# A nanobody interface with an archaeal winged helix protein

The target was an archaeal ArnR1-like winged helix-turn-helix domain-containing protein.

Target sequence: MTRDRRSKLDLYADILEAIKEKSRKTHIVYKANLNFKRCEDYLQELKDNGLIKVKAHSPLQWDVTEKGKEFLEKYDQLRDLLPR

Starting nanobody, numbered sequentially along the chain: EVQLVESGGGLVQPGGSLRLSCVGSGRSLGNSSPGWYRQAPGQEPEFLARIYYLDTTKYADSVKGRFTISRDLAKSTVYLQMDYLKPEDTAVYYCNARRGWRGEDAWGQGTQVTVSS

The predicted pose of the binder on its target:
Amino acid sequence: MTRDRRSKLDLYADILEAIKEKSRKTHIVYKANLNFKRCEDYLQELKDNGLIKVKAHSPLQWDVTEKGKEFLEKYDQLRDLLPR
Amino acid sequence: EVQLVESGGGLVQPGGSLRLSCVGSGRSLGNSSPGWYRQAPGQEPEFLARIYYLDTTKYADSVKGRFTISRDLAKSTVYLQMDYLKPEDTAVYYCNARRGWRGEDAWGQGTQVTVSS
Repeated sequence: MTRDRRSKLDLYADILEAIKEKSRKTHIVYKANLNFKRCEDYLQELKDNGLIKVKAHSPLQWDVTEKGKEFLEKYDQLRDLLPR
Repeated sequence: EVQLVESGGGLVQPGGSLRLSCVGSGRSLGNSSPGWYRQAPGQEPEFLARIYYLDTTKYADSVKGRFTISRDLAKSTVYLQMDYLKPEDTAVYYCNARRGWRGEDAWGQGTQVTVSS
């Protein structure tokens, strides 16, 4: 897909899931179907909102916080209430 | 992409128990909210249970108190413990897992459960 139609919440969920799989920027860009600039912007936003934290610096890696895990739980529960 | 394989179905007498397993491959089941559905011939699929990211569970009223969903993340496996089985529970049982933002689910091939005296 060459055009991204995800909401901000969908993008957050995809990024958080990618981080839990493998916390490297190139992996996150690939799995969340982003470009590097968008990925950096979203990672900063997630960090600022407390959904992720820095795990390591060489190379840069992130962990999903407890708040980020709560986000994923509520996101999936919300999807159960909405039409597909 | 996740691929799902159910097992543990079979023939059981009323009042009996079965434990269904669903093994995921490719993607971790910890990054999806796996669930169980069943379908009897000529009927629409029926939702049974789902386990969410933080292990919160949801059950259909028809099975609440008799069925228990659980998972083992290390084995990439989700389970459905079915107790006090009734003939009305006879169906093909499917596990499902959520996929990304599009809402497309992955489904297993199904496992037959038959409850008869």

All structures and effects on binding described here were computed, so they are plausible estimates rather than measurements.

## CDR2 and its neighbouring loop

Trial 1 changed the binder's Y to P at position 52 and W to Q at position 101. It came out behind the starting design, our first template, in the prediction. Y52 in CDR2 had rested on target D76, Q77 and D80 and hydrogen-bonded to D80, while W101 in CDR3 had lain against target R5, R6 and D10. With both rings gone, the binder could not be placed reliably, and either loss may have mattered.

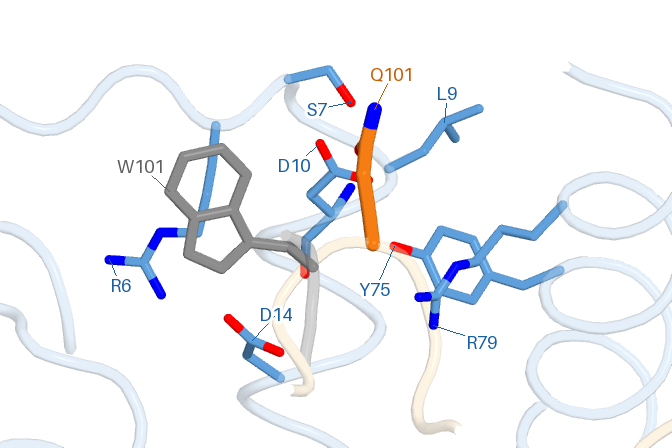
W to Q at position 101, overlaid on the earlier pose near target R6 and D10, with the old side chain gray, the new one orange and target residues blue. Only one of the repeated predictions is pictured each time, with dashes for its possible hydrogen bonds; some don't hold up in repeat predictions, and the text doesn't count them.

Trial 2 combined Y to H at position 52, T to L at position 56 and G to E at position 100, and was expected to reduce affinity. T56 had hydrogen-bonded to target E73, which a leucine side chain cannot do. G100 had only grazed target D14 and R79, and glutamate added negative charge near an acidic surface. The pose became uncertain, leaving the three effects unresolved.

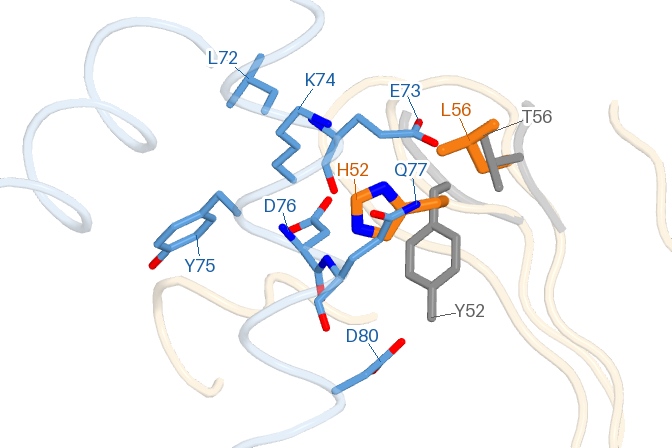
Y to H at position 52 and T to L at position 56, overlaid on the earlier pose beside target E73, D76 and D80.

Trial 3 made one mutation, L to G at position 54, and fell behind in the prediction. L54 had leaned on target K69 and E73, with a backbone hydrogen bond to E73. Glycine could in principle keep that bond, yet no dependable pose emerged. The leucine side chain probably supplied useful packing or steadied the loop.

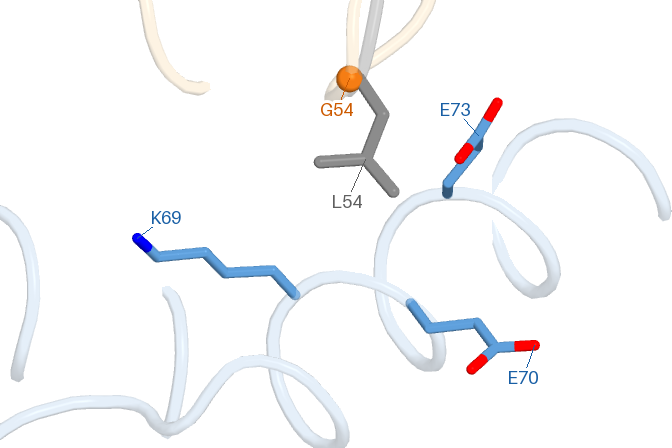
L to G at position 54, near target K69, E70 and E73.

In trial 4, Y to I at position 52 and T to I at position 56 lowered the predicted affinity. Both mutations removed a hydroxyl, so neither side chain could repeat its hydrogen bond, to target D80 and E73 respectively. The binder's placement was again doubtful.

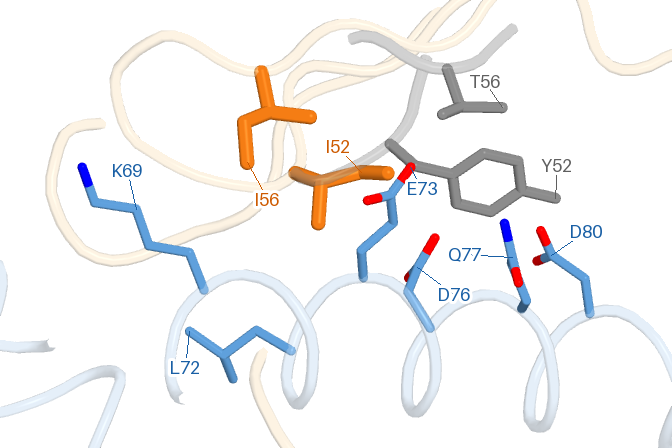
Y to I at position 52 and T to I at position 56, facing target E73, D76, Q77 and D80.

Trial 5 tested Y to W at position 52 alone. It too was expected to reduce affinity, and it gave no trustworthy pose. Aromatic character was apparently insufficient: tryptophan is bulkier and holds its hydrogen-bond donor in a different place, perhaps out of reach of target D80.

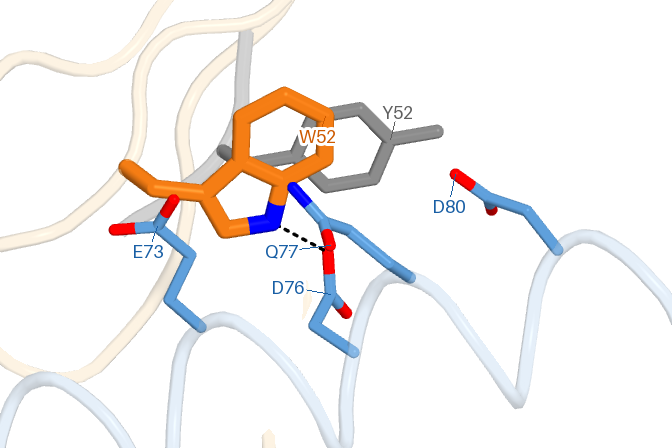
Y to W at position 52, beside target E73, D76, Q77 and D80.

Trial 6 isolated Y to I at position 52, which came out behind in the prediction. Even with T56 intact, the binder found no settled position. Together with trial 5, this suggested that the site suited tyrosine's particular combination of a flat ring and a terminal hydroxyl.

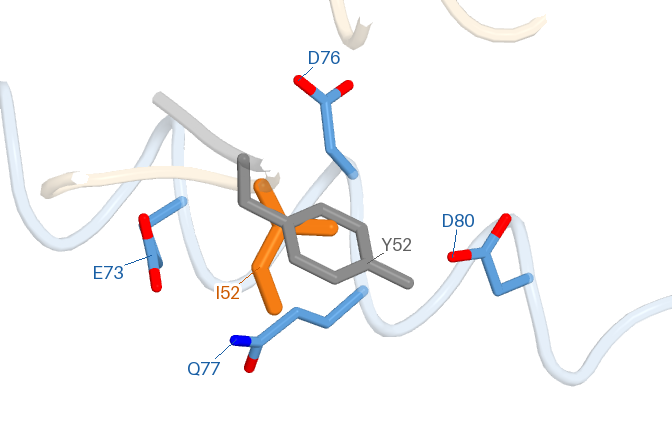
Y to I at position 52, overlaid on the earlier pose near target D76, Q77 and D80.

## CDR3 and the surrounding contacts

Trial 7 changed G to H at position 100 and came out ahead in the prediction. Histidine merely brushed target K31, so its own contacts did not explain the gain. The whole pose shifted: binder R50 now packed against target D80, and binder R99 against target A13 and Y75. The hydrogen bond from binder Y53 to target K20 disappeared, as did the salt bridge from binder D105 to target R84. Replacing a flexible glycine may have reshaped the loop. This design became the template.

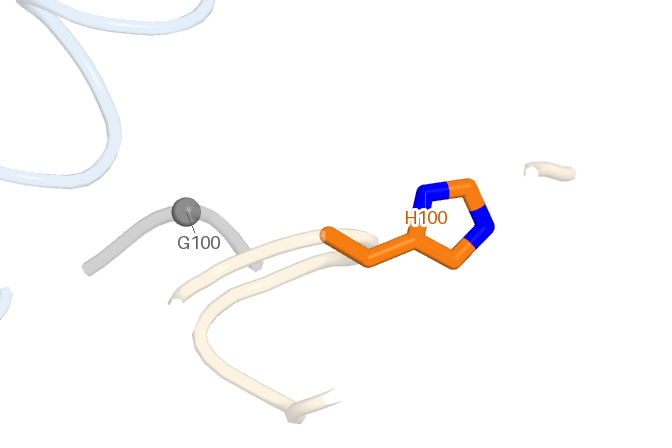
G to H at position 100, with the earlier binder overlaid on the variant's pose and no target residue close enough to draw.

Trial 8 introduced R to H at position 27, S to H at position 33 and R to Y at position 50. Predicted affinity dropped sharply. In the template, R27 and R50 formed salt bridges with target E21 and D80, and S33 hydrogen-bonded to target D76. Giving up two positive charges while enlarging a small contact residue plausibly explained why no clear pose remained.

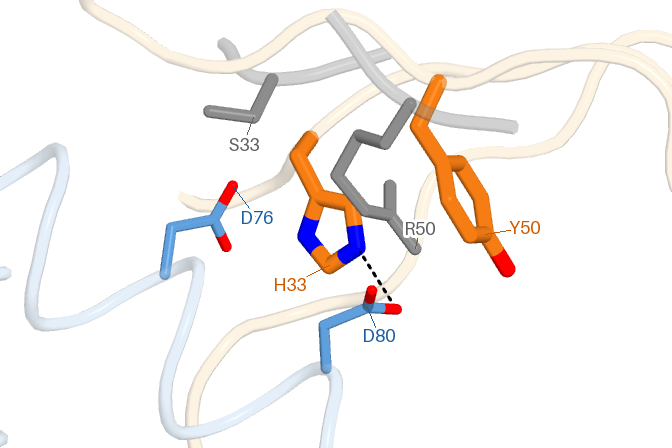
S to H at position 33 and R to Y at position 50, near target D76 and D80.

Trial 9 brought together R to K at position 27, N to S at position 31 and Y to K at position 52, and finished far behind in the prediction. Lysine preserved the charge at 27, and N31 had only skimmed target E17, K20 and E21. Losing the Y52 ring, which now also covered target E73, was the likeliest reason for the unreliable pose, although this was not isolated.

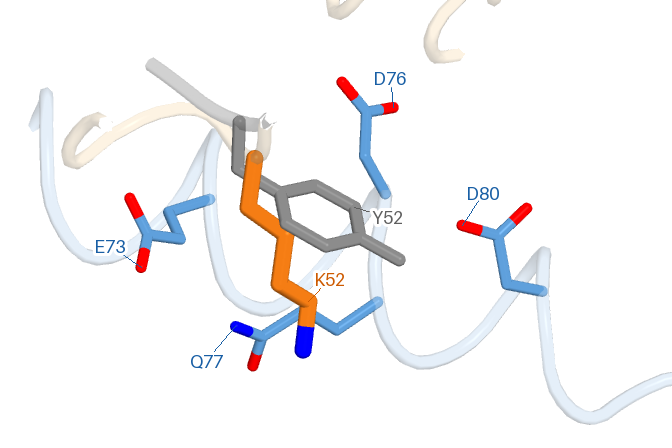
Y to K at position 52, overlaid on the earlier pose beside target E73, D76, Q77 and D80.

In trial 10, R to Y at position 50, Y to E at position 52 and W to F at position 101 were expected to reduce affinity greatly. The first two removed a salt bridge and a hydrogen bond to target D80 and put a negative charge by that acidic patch. The third shrank a ring that had come to rest on target Y30 and K31. No convincing complex was obtained.

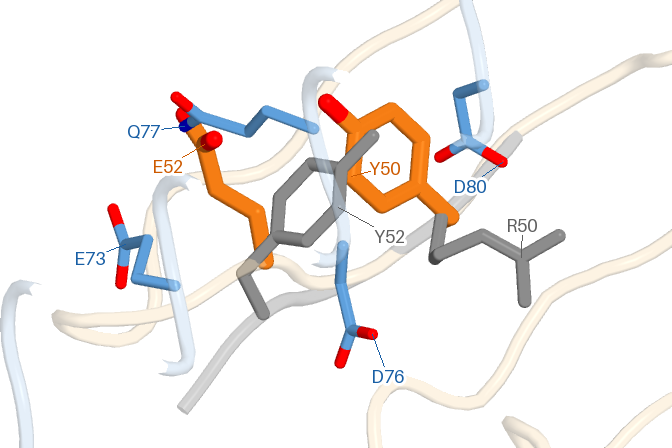
R to Y at position 50 and Y to E at position 52, overlaid on the earlier pose near target D76 and D80.

Trial 11 changed R to L at position 50, L to D at position 54 and R to Q at position 102. The prediction put it far behind. Leucine could not replace the salt bridge to target D80, and aspartate risked repulsion from target E70 and E73. R102 had hydrogen-bonded to target N33 and the backbone of target Y30. Each mutation made the binder less positive, a possible reason its placement became uncertain.

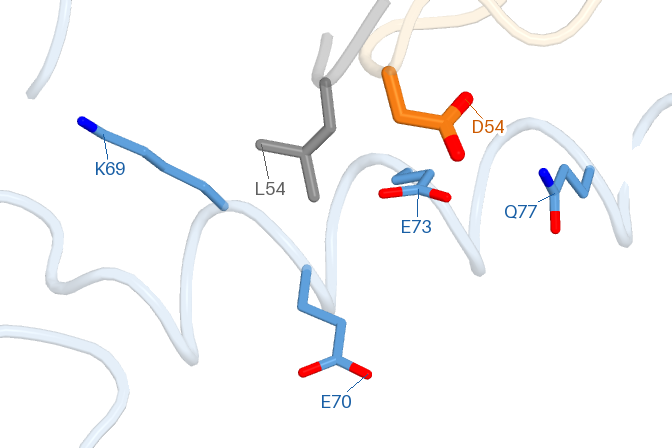
L to D at position 54, near target K69, E70 and E73.

Trial 12 combined Y to W at position 53, L to N at position 54 and T to S at position 56, with a large loss of expected affinity. Y53 had lain against target K20 and L72, and L54 against target K69 and E73. Serine retained a hydroxyl for E73, so the altered packing seemed the likelier cause, but there was no firm pose to check.

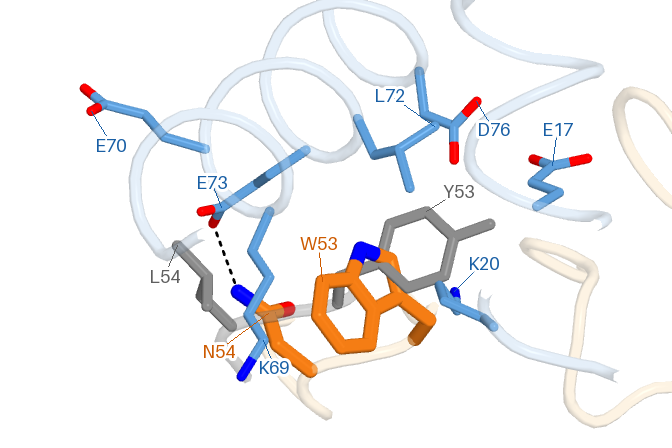
Y to W at position 53 and L to N at position 54, among target K20, K69, L72 and E73.

## CDR1 and the tip of CDR3

Trial 13 paired N to W at position 31 with Y to W at position 52 and came out behind in the prediction. The binder could not be positioned with confidence. Tryptophan at 52 had already been unfavorable alone, so little could be learned about a large ring at the lightly contacting position 31.

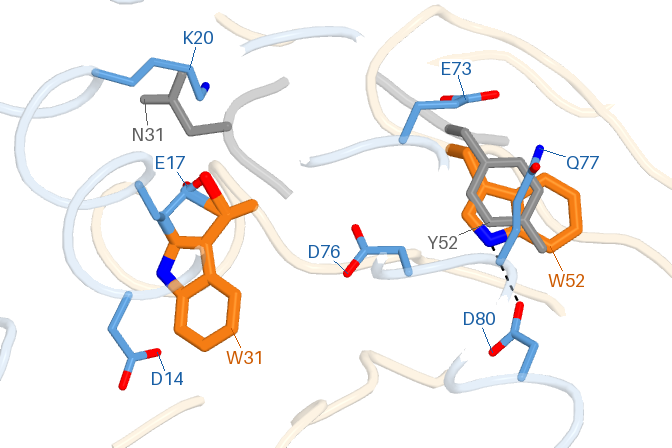
N to W at position 31 and Y to W at position 52, near target E17, K20, D76 and D80.

Trial 14 made three mutations: P to N at position 34, H to F at position 100 and W to R at position 101. It was expected to enhance affinity greatly, and the pose shifted again. Where histidine had made little contact, F100 packed against target E17, L72 and D76, and its backbone hydrogen-bonded to target E17 and R79. R101 replaced tryptophan's packing on target Y30 and K31 with salt bridges to target E17 and E21 and a backbone hydrogen bond to E17, though it still lay against the like-charged K31. Position 34 made no lasting contact before or after.

Elsewhere, binder N31 and Y53 gained hydrogen bonds to target K20, and binder R98 a salt bridge to target D76, while S33, R50 and R99 of the binder lost some packing. A nonpolar ring against L72 and a positive charge between glutamates both made chemical sense, but their contributions could not be separated. All three mutations entered the template.

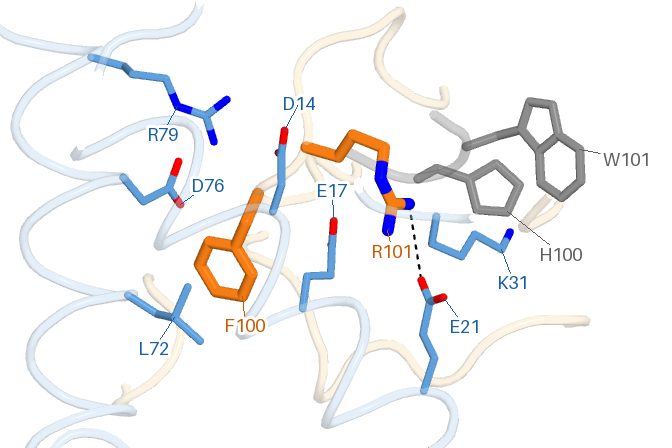
H to F at position 100 and W to R at position 101 near target E17, E21, L72 and D76, with the earlier binder overlaid on the variant's pose.

Trial 15, with Y to N at position 52 and R to S at position 99, landed far behind in the prediction. R99 had formed salt bridges with target E17 and E21, which serine could not maintain, and asparagine lacked the reach and surface of Y52. Both arms of the interface were probably weakened, and the pose was left in doubt.

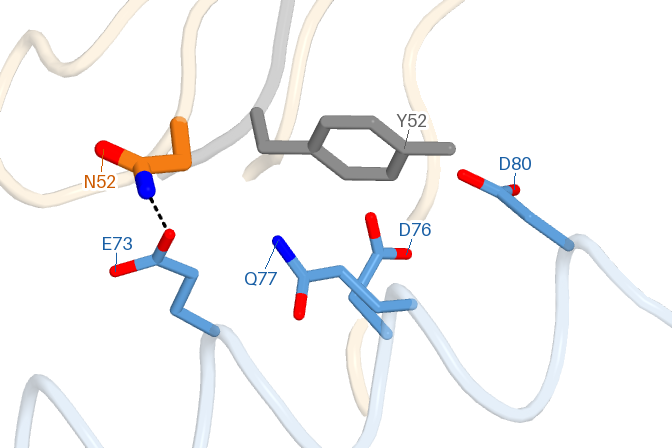
Y to N at position 52, beside target E73, D76, Q77 and D80.

## The edges of the interface and their neighbours

Trial 16 changed T to S at position 56 and T to I at position 57, and came out about level in the prediction. S56 kept the hydrogen bond to target E73 and added one to target Q77, while position 57 had no persistent contact in either form. Binder Y53 lost its hydrogen bond to target K20 and its packing on E73, perhaps offsetting the addition. The template was retained.

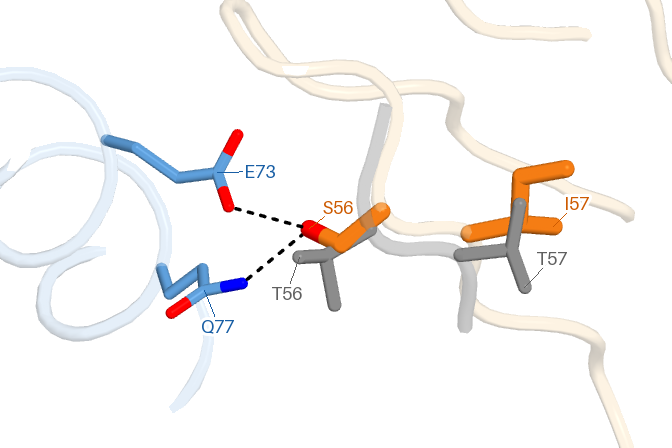
T to S at position 56 and T to I at position 57, near target E73 and Q77.

In trial 17, N to D at position 31 and K to R at position 58 were expected to enhance affinity. N31 had touched and hydrogen-bonded to target K20, whereas D31 formed a salt bridge with it. Binder Y53 lost its hydrogen bond to that lysine. Position 58 stayed at the fringe of target D80, so the new charge pair was the more likely source of the gain, though it was not tested alone. Both mutations were carried into the template.

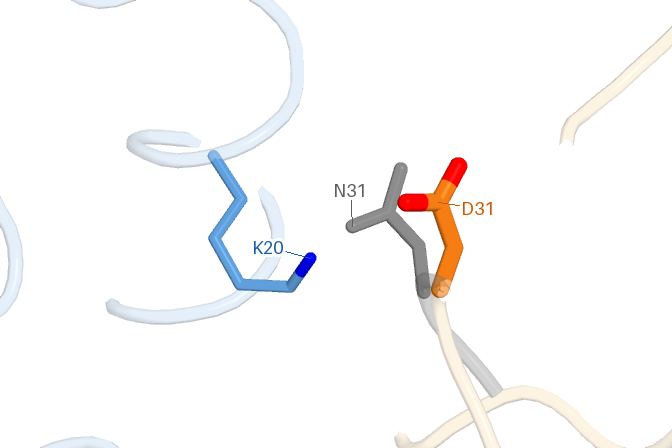
N to D at position 31, beside target K20.

Trial 18 introduced S to N at position 33, R to S at position 58 and F to R at position 100. Expected affinity fell steeply, and no reliable pose was found. S33 had hydrogen-bonded to target D76, and R58 had hardly reached target D80. Arginine at 100 might seem suited to target E17 and D76, but it removed the ring that lay on L72 and brought a positive charge near target R79. That was a plausible, unisolated cause.

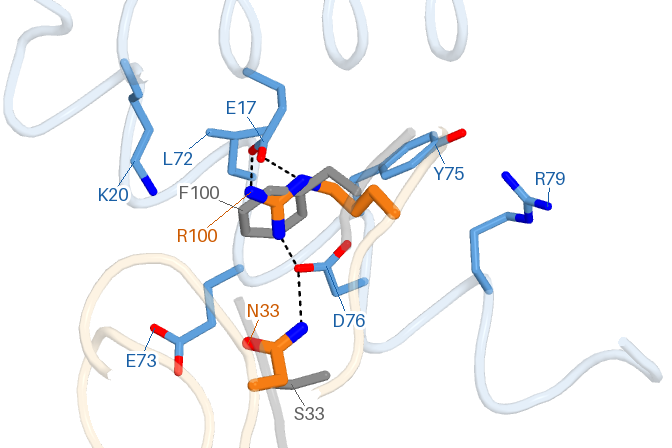
S to N at position 33 and F to R at position 100, near target E17, L72, D76 and R79.

## The interface as a whole

The best design was the one from trial 17, with a confidently modelled interface and a predicted affinity far above that of the start. It carried D31, N34, R58, F100 and R101.

Final sequence: EVQLVESGGGLVQPGGSLRLSCVGSGRSLGDSSNGWYRQAPGQEPEFLARIYYLDTTRYADSVKGRFTISRDLAKSTVYLQMDYLKPEDTAVYYCNARRFRRGEDAWGQGTQVTVSS

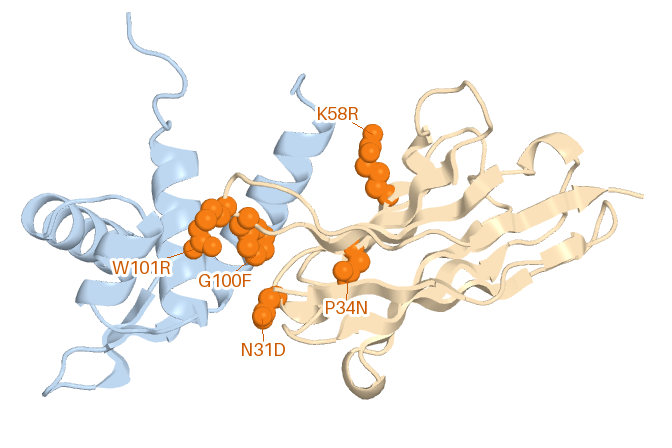
The final complex, with the target pale blue, the binder pale orange and side chains that differ from the start as orange spheres.

The predictions favored a binder that met this acidic helical surface with well-placed rings, hydroxyls and positive charges. In CDR2, that meant tyrosine at 52 across target E73, D76, Q77 and D80, with Y53 and L54 packing around target K69 and E73. A small hydroxyl side chain at 56, threonine or serine, served target E73, as binder S33 served D76. In CDR3, the favored arrangement placed phenylalanine at 100 against target L72 and arginine at 101 beside target E17 and E21. Binder R50, R98 and R102 paired with target D80, D76 and D10, while an acidic residue suited position 31, opposite target K20.

The predictions argued most clearly against replacing Y52 or stripping the side chain from L54. Combinations that removed interface arginines, put acids in CDR2 or exchanged the F100 ring for a charge were also disfavored, though the individual costs remained uncertain.